Side-chain edits to a minibinder against a Faecalibacterium DUF3298 protein

The target was a DUF3298 domain-containing protein from Faecalibacterium.

Target sequence: MKRRLLSLILCGLMLLGGCGRQAVQEEIWELEEKNVATFSDGETVDRWRGYFENGLQEPWSVYELADGTVLLTEDDVVSVESDTAGYGSLTEEVQAAVSAWYQGEGKYYDLSALLSASYTRWQEQGESFVPGRVGQSTASTATSGSVIYFTTTVEQAVDPENGQQLRYSAAFDRATGQRLDLWTLFTVPEADACMALAAAAGDDPAVQETLAAAIDPVHVIFFEDRLEVEFPAGSLEGLDTAYILVVDYAQLDGVLASSALPGGAERS

Starting binder sequence: MKWNLAYNFNNSSIDTDSDEEIIEKAKEFVKENGIDENEPTRIALFYYDKEKDKFETSYILVEDGKYKIIK

Computed backbone of the complex, before any changes:
């Protein structure tokens, strides 16, 4: 076990810690796993569990070289948040199945790639190096008669002042906790479902065809009152920002299965 | 011309040829989405160019309650 003294970091009170025992929070690191990565030059990475003694912040993972250099901080992968969209009405068995999926397939970032990228930056930047940061947060955003829908926001920050965010969706059978393929929730073939979603962009066929071809099902997000199709920044030619296509569920009548339609949906 | 405005996970649109109407739409967009117009902010402003078969992107700069379209 090792201890480090850091500036006080509380919700909304960053960088205001003073010198003194009561103004400085003691960060505790416990070795969690040795050699979680080994680079081609033989350098190794250990994973430490970090936390504050006062318990004000959830524990996190710290990825450290043998010499004590921090390469990456990873927010503890949050279990599915339990306060929205009927999550609490699921059986414990279903909740466990969903949680297990998010500990594996539902982790949307590549830890090994981020560690490698941070190691390369450290070798290039030396004393200027700032550790990478990554995390994700998952919550249920809609339910229907047979489906519960989750949205995950992933944040990655190479520069602590400038994070990048992207949202991912997943659907599960409410009774079994089995992951559902998005296109099985539609009553028409995938190509027709994509065109139906793209029609929300307006009447221009060229725009509809361009958007329909670019739809990625992991970015089709169900809310109680609407569906959003997210096109990540750079995924559409000429567009360096994200584009969010909002689709009223009424526009999907005869296209989305009634058992998949969220209970709070409004018609336009 | 149908213009799209975007900031983070928020989008809006307006069909107009008037810069004044685009600016008014941007003011509504900022208010509706809780964006602080006093902080320097860049709102994406884009449309689909049928001749090039792609999107074209510009920006609206917002600072201290002032709005400026950038080509």
């Amino acid at each position: 076990m090792k201890r480090r003294l850091l500036s006080l970091i509380l919700c909304g009170l960053m960088l205001l810690g003073g010198c003194g025992r009561q103004a400085v929070q003691e960060e505790i690191w416990e070795l969690e796993e040795k050699n979680v990565a080994t680079f081609s030059d033989g350098e190794t990475v250990d994973r430490w569990r970090g936390y504050f003694e006062n318990g004000l912040q959830e524990p996190w993972s710290v990825y450290e070289l043998a010499d004590g250099t921090v390469l990456l901080t990873e927010d503890d992968v949050v279990s599915v948040e339990s306060d929205t969209a009927g999550y609490g009405s699921l059986t414990e068995e279903v909740q466990a199945a969903v949680s297990a999926w998010y500990q594996g397939e539902g982790k949307y970032y590549d830890l090994s790639a981020l560690l490698s990228a941070s190691y390369t930056r450290w070798q290039e930047q030396g004393e200027s190096f700032v550790p990478g940061r990554v995390g994700q947060s998952t919550a249920s955003t809609a339910t229907s008669g047979s489906v519960i829908y989750f949205t995950t926001t992933v944040e990655q920050a190479v520069d602590p002042e400038n994070g990048q965010q992207l949202r991912y969706s997943a659907a599960f059978d409410r009774a079994t906790g089995q992951r559902l393929d998005l296109w099985t929730l539609f009553t028409v073939p995938e190509a027709d479902a994509c065109m139906a979603l793209a029609a929300a962009a307006g009447d221009d066929p060229a725009v509809q065809e361009t958007l329909a071809a670019a739809i990625d099902p992991v970015h089709v997000i169900f809310f109680e009152d609407r569906l959003e199709v997210e096109f990540p920044a750079g995924s559409l030619e000429g567009l360096d920002t994200a584009y969010i296509l909002v689709v009223d569920y009424a526009q999907l009548d005869g296209v989305l299965a009634s058992s998949a339609l969220p209970g709070g949906a409004e018609r336009s | 011309m149908k213009w799209n405005l975007a900031y983070n996970f928020n989008n809006s649109s307006i069909d107009t040829d008037s810069d004044e109407e685009i600016i008014e739409k941007a003011k509504e967009f900022v208010k509706e989405n809780g964006i602080d117009e006093n902080e320097p902010t860049r709102i994406a402003l884009f449309y689909y160019d049928k001749e090039k078969d792609k999107f074209e992107t510009s920006y609206i700069l917002v600072e201290d309650g002032k709005y400026k379209i950038i080509k």

Binding was never measured, and all structures and outcomes described here are computed predictions.

The first mutant of the starting design combined N11P, Y48E and K54M. Binder N11, in the second strand, had packed against target Y243 and I244 and hydrogen-bonded to the I244 backbone. Y48, in the third strand, had rested on target V207 and T210, hydrogen-bonding to the latter, and K54 had touched target E237. The combination was predicted to be severely damaging, and no reliable complex emerged. Proline lacks a backbone NH and glutamate cannot supply an aromatic face, so either could have disrupted the interface.

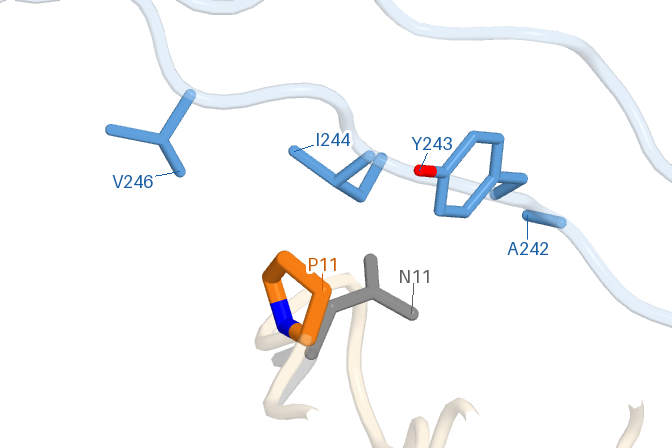
N11P overlaid on the starting pose near target A242, Y243 and I244, with the old side chain gray, the new one orange and target residues blue. In every panel, a dashed line is a polar contact in that particular model; a bond that most other predictions lack is treated as absent in the text.

The next mutant carried N4H, N8S and T57S. Binder N4 had only grazed target Y243, N8 had no stable partner, and T57 had hydrogen-bonded to the backbone of target G238. This was a better predicted binder and became the template. H4 packed on Y243, S8 brushed target Q165 and I244, and S57 kept the hydrogen bond. Elsewhere, binder F9 and F55 gained some packing, while F55 lost touch with G238 and Y59 lost its bond to target D240. The histidine ring may have offered Y243 a broader surface, although no edit was tested alone.

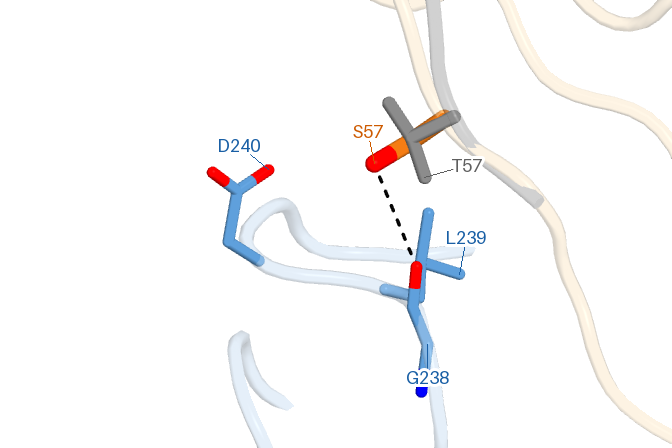
T57S beside target G238, L239 and D240.

K2L, K54R and F55R were then introduced together. Binder K2 had hydrogen-bonded to the backbone of target A201, and K54 had lain against target E237. F55, in the fourth strand, had packed among target L211, L236, L239 and Y243 while pairing with E237 backbone to backbone. The result was a far poorer predicted binder that could not be placed with confidence. Putting a charged arginine among those leucines was the most plausible cause.

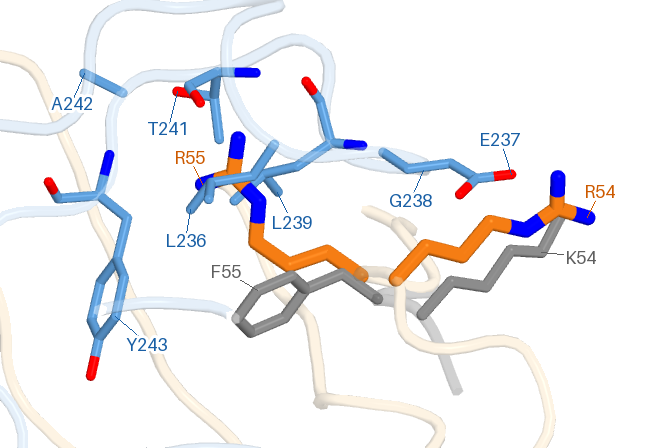
F55R and K54R overlaid on the template pose near target L236, E237, L239 and Y243.

Another mutant combined F9Y, F46R and F55S. Binder F9 had reached from a loop to target T153, Q165, L166, R167, E230 and I244. F46, in the third strand, had covered target L239, T241 and Y243, sharing L239 and Y243 with F55. The model found these edits highly damaging and gave no dependable pose. Replacing both central phenylalanines with polar residues probably removed much of the hydrophobic contact, which left the effect of F9Y unknown.

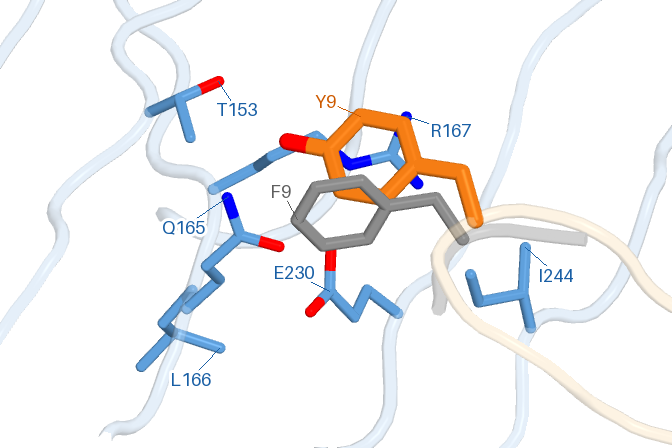
F9Y overlaid on the template pose near target Q165, R167, E230 and I244.

H4K, Y48T and K54H altered the binder residues lying on target Y243, on the helix bearing A206, V207 and T210, and on E237, respectively. Predicted binding was much poorer, and the arrangement of the chains was uncertain. Threonine retains a hydroxyl but is probably too short to reach the helix as tyrosine did; losing the H4 ring may have added to the cost.

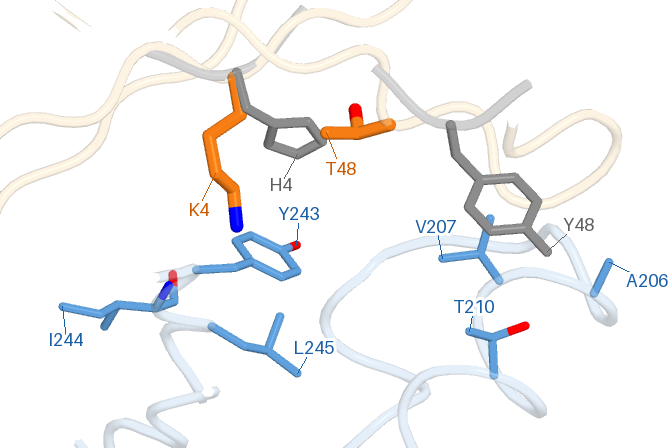
Y48T and H4K overlaid on the template pose near target A206, V207, T210 and Y243.

Y48R was next paired with D53S. Binder Y48 had packed along the target helix and hydrogen-bonded to T210, whereas D53 had only skimmed A206 and T210. The pair was predicted to be very damaging, with no trustworthy complex. Since D53 had made so little contact, Y48R was the likelier cause: arginine has the reach, but its flexible, charged side chain is a poor match for alanine and valine.

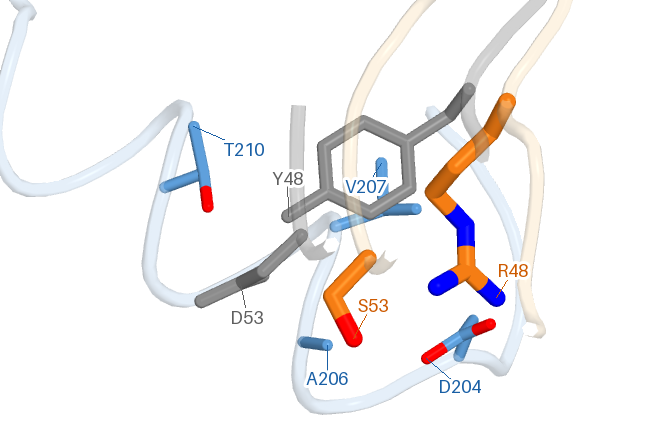
Y48R and D53S overlaid on the template pose near target D204, A206, V207 and T210.

A44I, F46M and Y48Q all fell on one face of the binder's third strand. A44 had touched target T241, F46 the patch around target L239 and Y243, and Y48 the target helix. This mutant was a far poorer predicted binder and had no well-defined pose. Methionine preserves hydrophobicity and glutamine can hydrogen-bond, so the flat rings themselves may have mattered. The bulkier isoleucine could also have crowded T241.

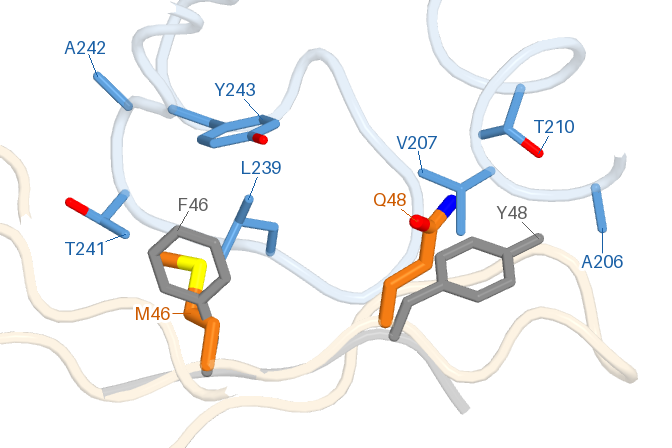
F46M and Y48Q overlaid on the template pose near target V207, T210, L239 and Y243.

The following mutant carried H4W and S57R, replacing the binder's ring against target Y243 and its hydrogen bond to the target G238 backbone. The prediction marked the pair as strongly damaging and left the complex unresolved. Both edits added considerable bulk, suggesting that at least one of these sites had little spare room.

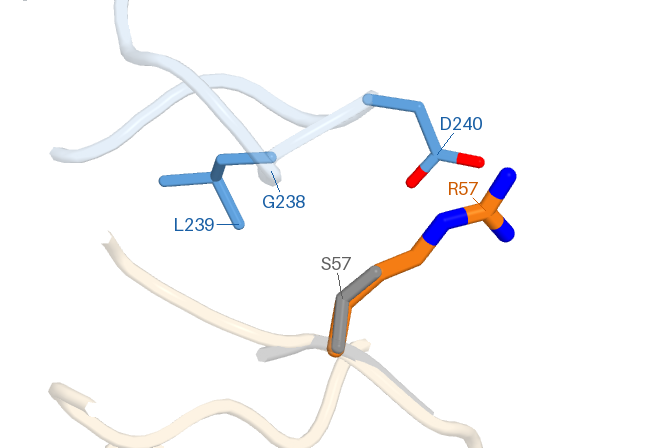
S57R overlaid on the template pose near target G238, L239 and D240.

S8N, K54E and S57A were tested next. Binder S8 had lightly touched target Q165 and I244, K54 had packed on target E237, and S57 had bonded to target G238. The mutant was a poorer predicted binder. N8 behaved much like serine, A57 lost the hydrogen bond and merely skirted the target loop, and binder F55 no longer packed on Y243. E54 still lay against E237, now bringing like charges together, and that repulsion was a plausible source of the decline.

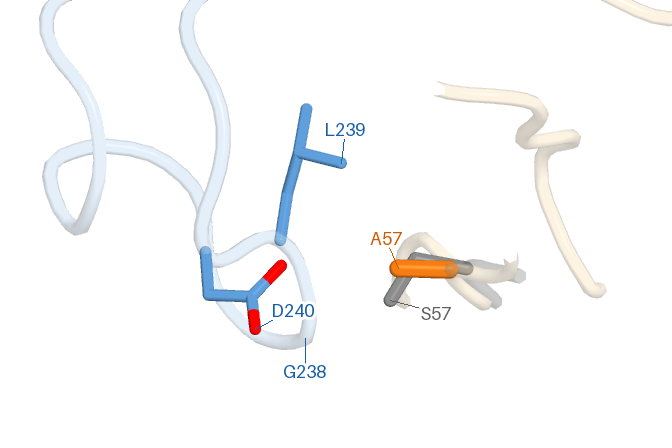
S57A beside target G238, L239 and D240.

H4F was then combined with F55K. Binder H4 had rested on target Y243, and F55 had sat among target L211, L236, L239 and Y243. These edits were predicted to be heavily damaging, and no convincing pose was found. Phenylalanine kept a ring at position 4, so suspicion fell mainly on lysine, whose charge would be costly to bury among leucines.

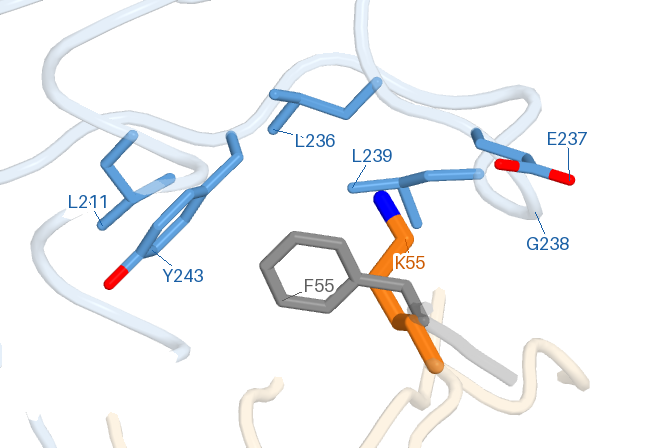
F55K overlaid on the template pose near target L211, L236, L239 and Y243.

K50L and D53K lay around the turn between the binder's third and fourth strands. K50 had formed a salt bridge with target D204, and D53 had made glancing contact with target A206 and T210. The pair was predicted to be advantageous and was carried into the template. L50 only brushed D204 and V207, K53 grazed T210, and binder F55 lost its packing on Y243. These contacts did not explain the gain, though they showed that the salt bridge was dispensable. Removing an aspartate near an acidic target surface may have helped.

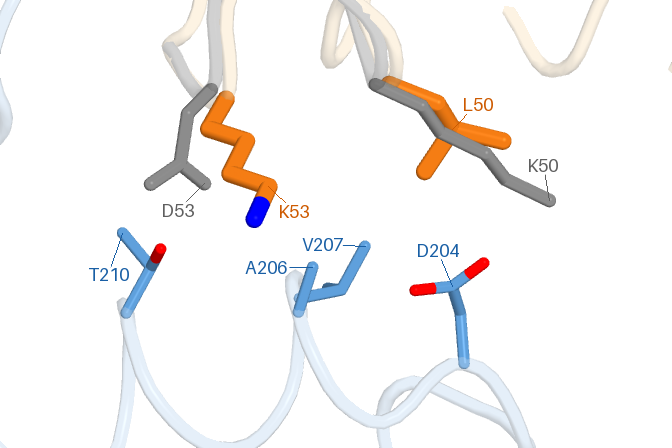
K50L and D53K beside target D204, A206, V207 and T210.

The next mutant combined A6G and F9V. Binder A6 had scarcely reached target A242, while F9 had spread over a broad patch including target Q165, R167, E230 and I244. A better predicted binder resulted, and it became the template. G6 lay lightly against T241, and V9 packed only on Q165 and R167. Binder N11 gained a hydrogen bond to the A242 backbone and packing on Y243, L50 settled against D204, and S57 lost its bond to G238, which was evidently not essential. The smaller residues may have let the region around N11 fit more closely.

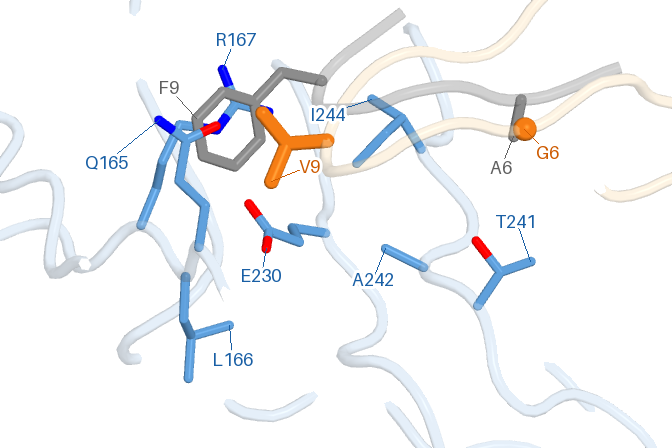
F9V and A6G beside target Q165, R167, T241 and A242.

Y48L and K53N followed. In this template, binder Y48 had packed on target A206, V207 and T210 and hydrogen-bonded to both T210 and the A206 backbone; K53 had been a marginal neighbor of that helix. The mutant was a much poorer predicted binder. L48 touched only V207, although N53 packed on A206 and took up a hydrogen bond to T210. Binder F55 regained Y243 but lost L211 and its backbone pairing with E237. Tyrosine therefore seemed to hold the neighboring strand in place as well as grip the helix, a role that leucine and asparagine did not fill.

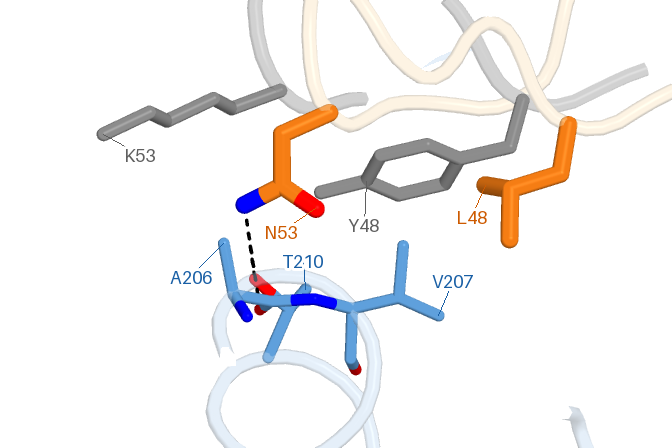
Y48L and K53N beside target A206, V207 and T210.

H4K and F46K replaced two binder rings that had shared target Y243, with F46 also covering L239 and T241. The pair was predicted to be severely damaging, and the binder had no reliable placement. The lysines probably stripped hydrophobic cover from this patch while adding charges that were hard to accommodate.

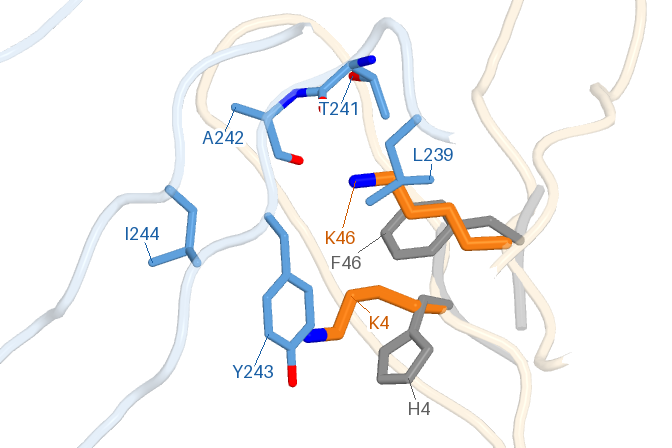
F46K and H4K overlaid on the template pose near target L239, T241 and Y243.

V9H was paired with F46V. Binder V9 had packed on target Q165 and R167, and F46 on target L239, T241 and Y243. Predicted binding was far poorer, without a credible complex. Position 9 had already accommodated a ring, so the likelier explanation was that valine, though hydrophobic and well suited to a strand, was too small to replace F46.

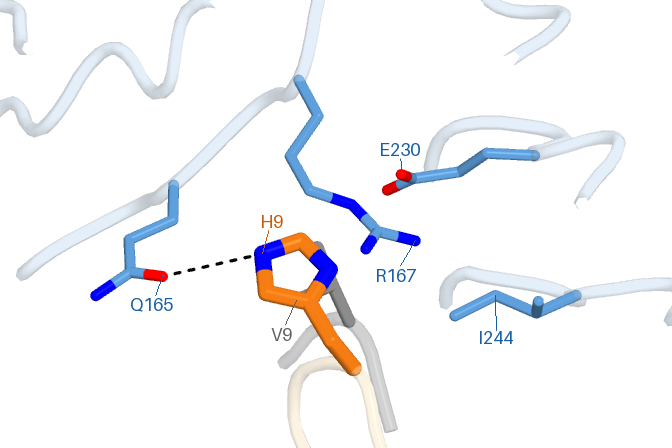
V9H overlaid on the template pose near target Q165, R167, E230 and I244.

The best design was thus the template carrying N4H, A6G, N8S, F9V, K50L, D53K and T57S. It was a far better predicted binder than the starting design, and its interface was modelled with confidence.

Final binder sequence: MKWHLGYSVNNSSIDTDSDEEIIEKAKEFVKENGIDENEPTRIALFYYDLEKKKFESSYILVEDGKYKIIK

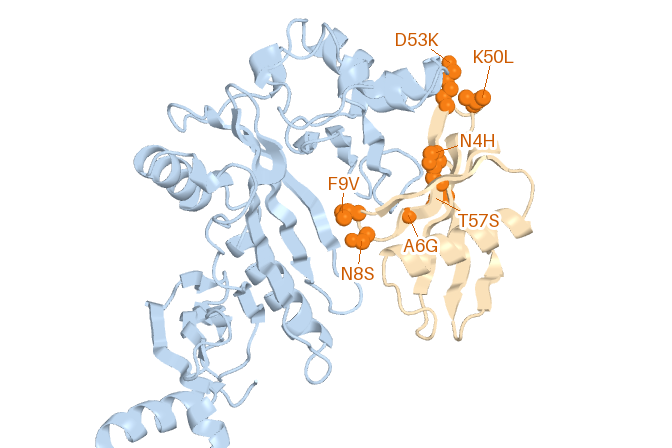
The final complex, with the target pale blue, the binder pale orange and side chains that differ from the start shown as orange spheres.

Overall, the predictions favored an interface carried by three aromatic binder residues: F46 over target L239, T241 and Y243; F55 among target L211, L236 and L239, its backbone paired with E237; and Y48 packing and hydrogen-bonding along the target helix from A206 to T210. Every mutant that replaced one of these fared much worse, though each also carried other edits. Around this core, the favored binder had N11 bonded to the target backbone at A242 and I244, histidine at position 4 against Y243, and small residues at 6, 8, 44 and 57. Valine sufficed at position 9, and leucine at 50 with lysine at 53 was preferred to the original pair. With the same caveat about combined edits, the predictions argued against charged or smaller side chains at the aromatic positions, proline at 11, added bulk at 4 and 57 together, and an acidic residue at 54 facing target E237.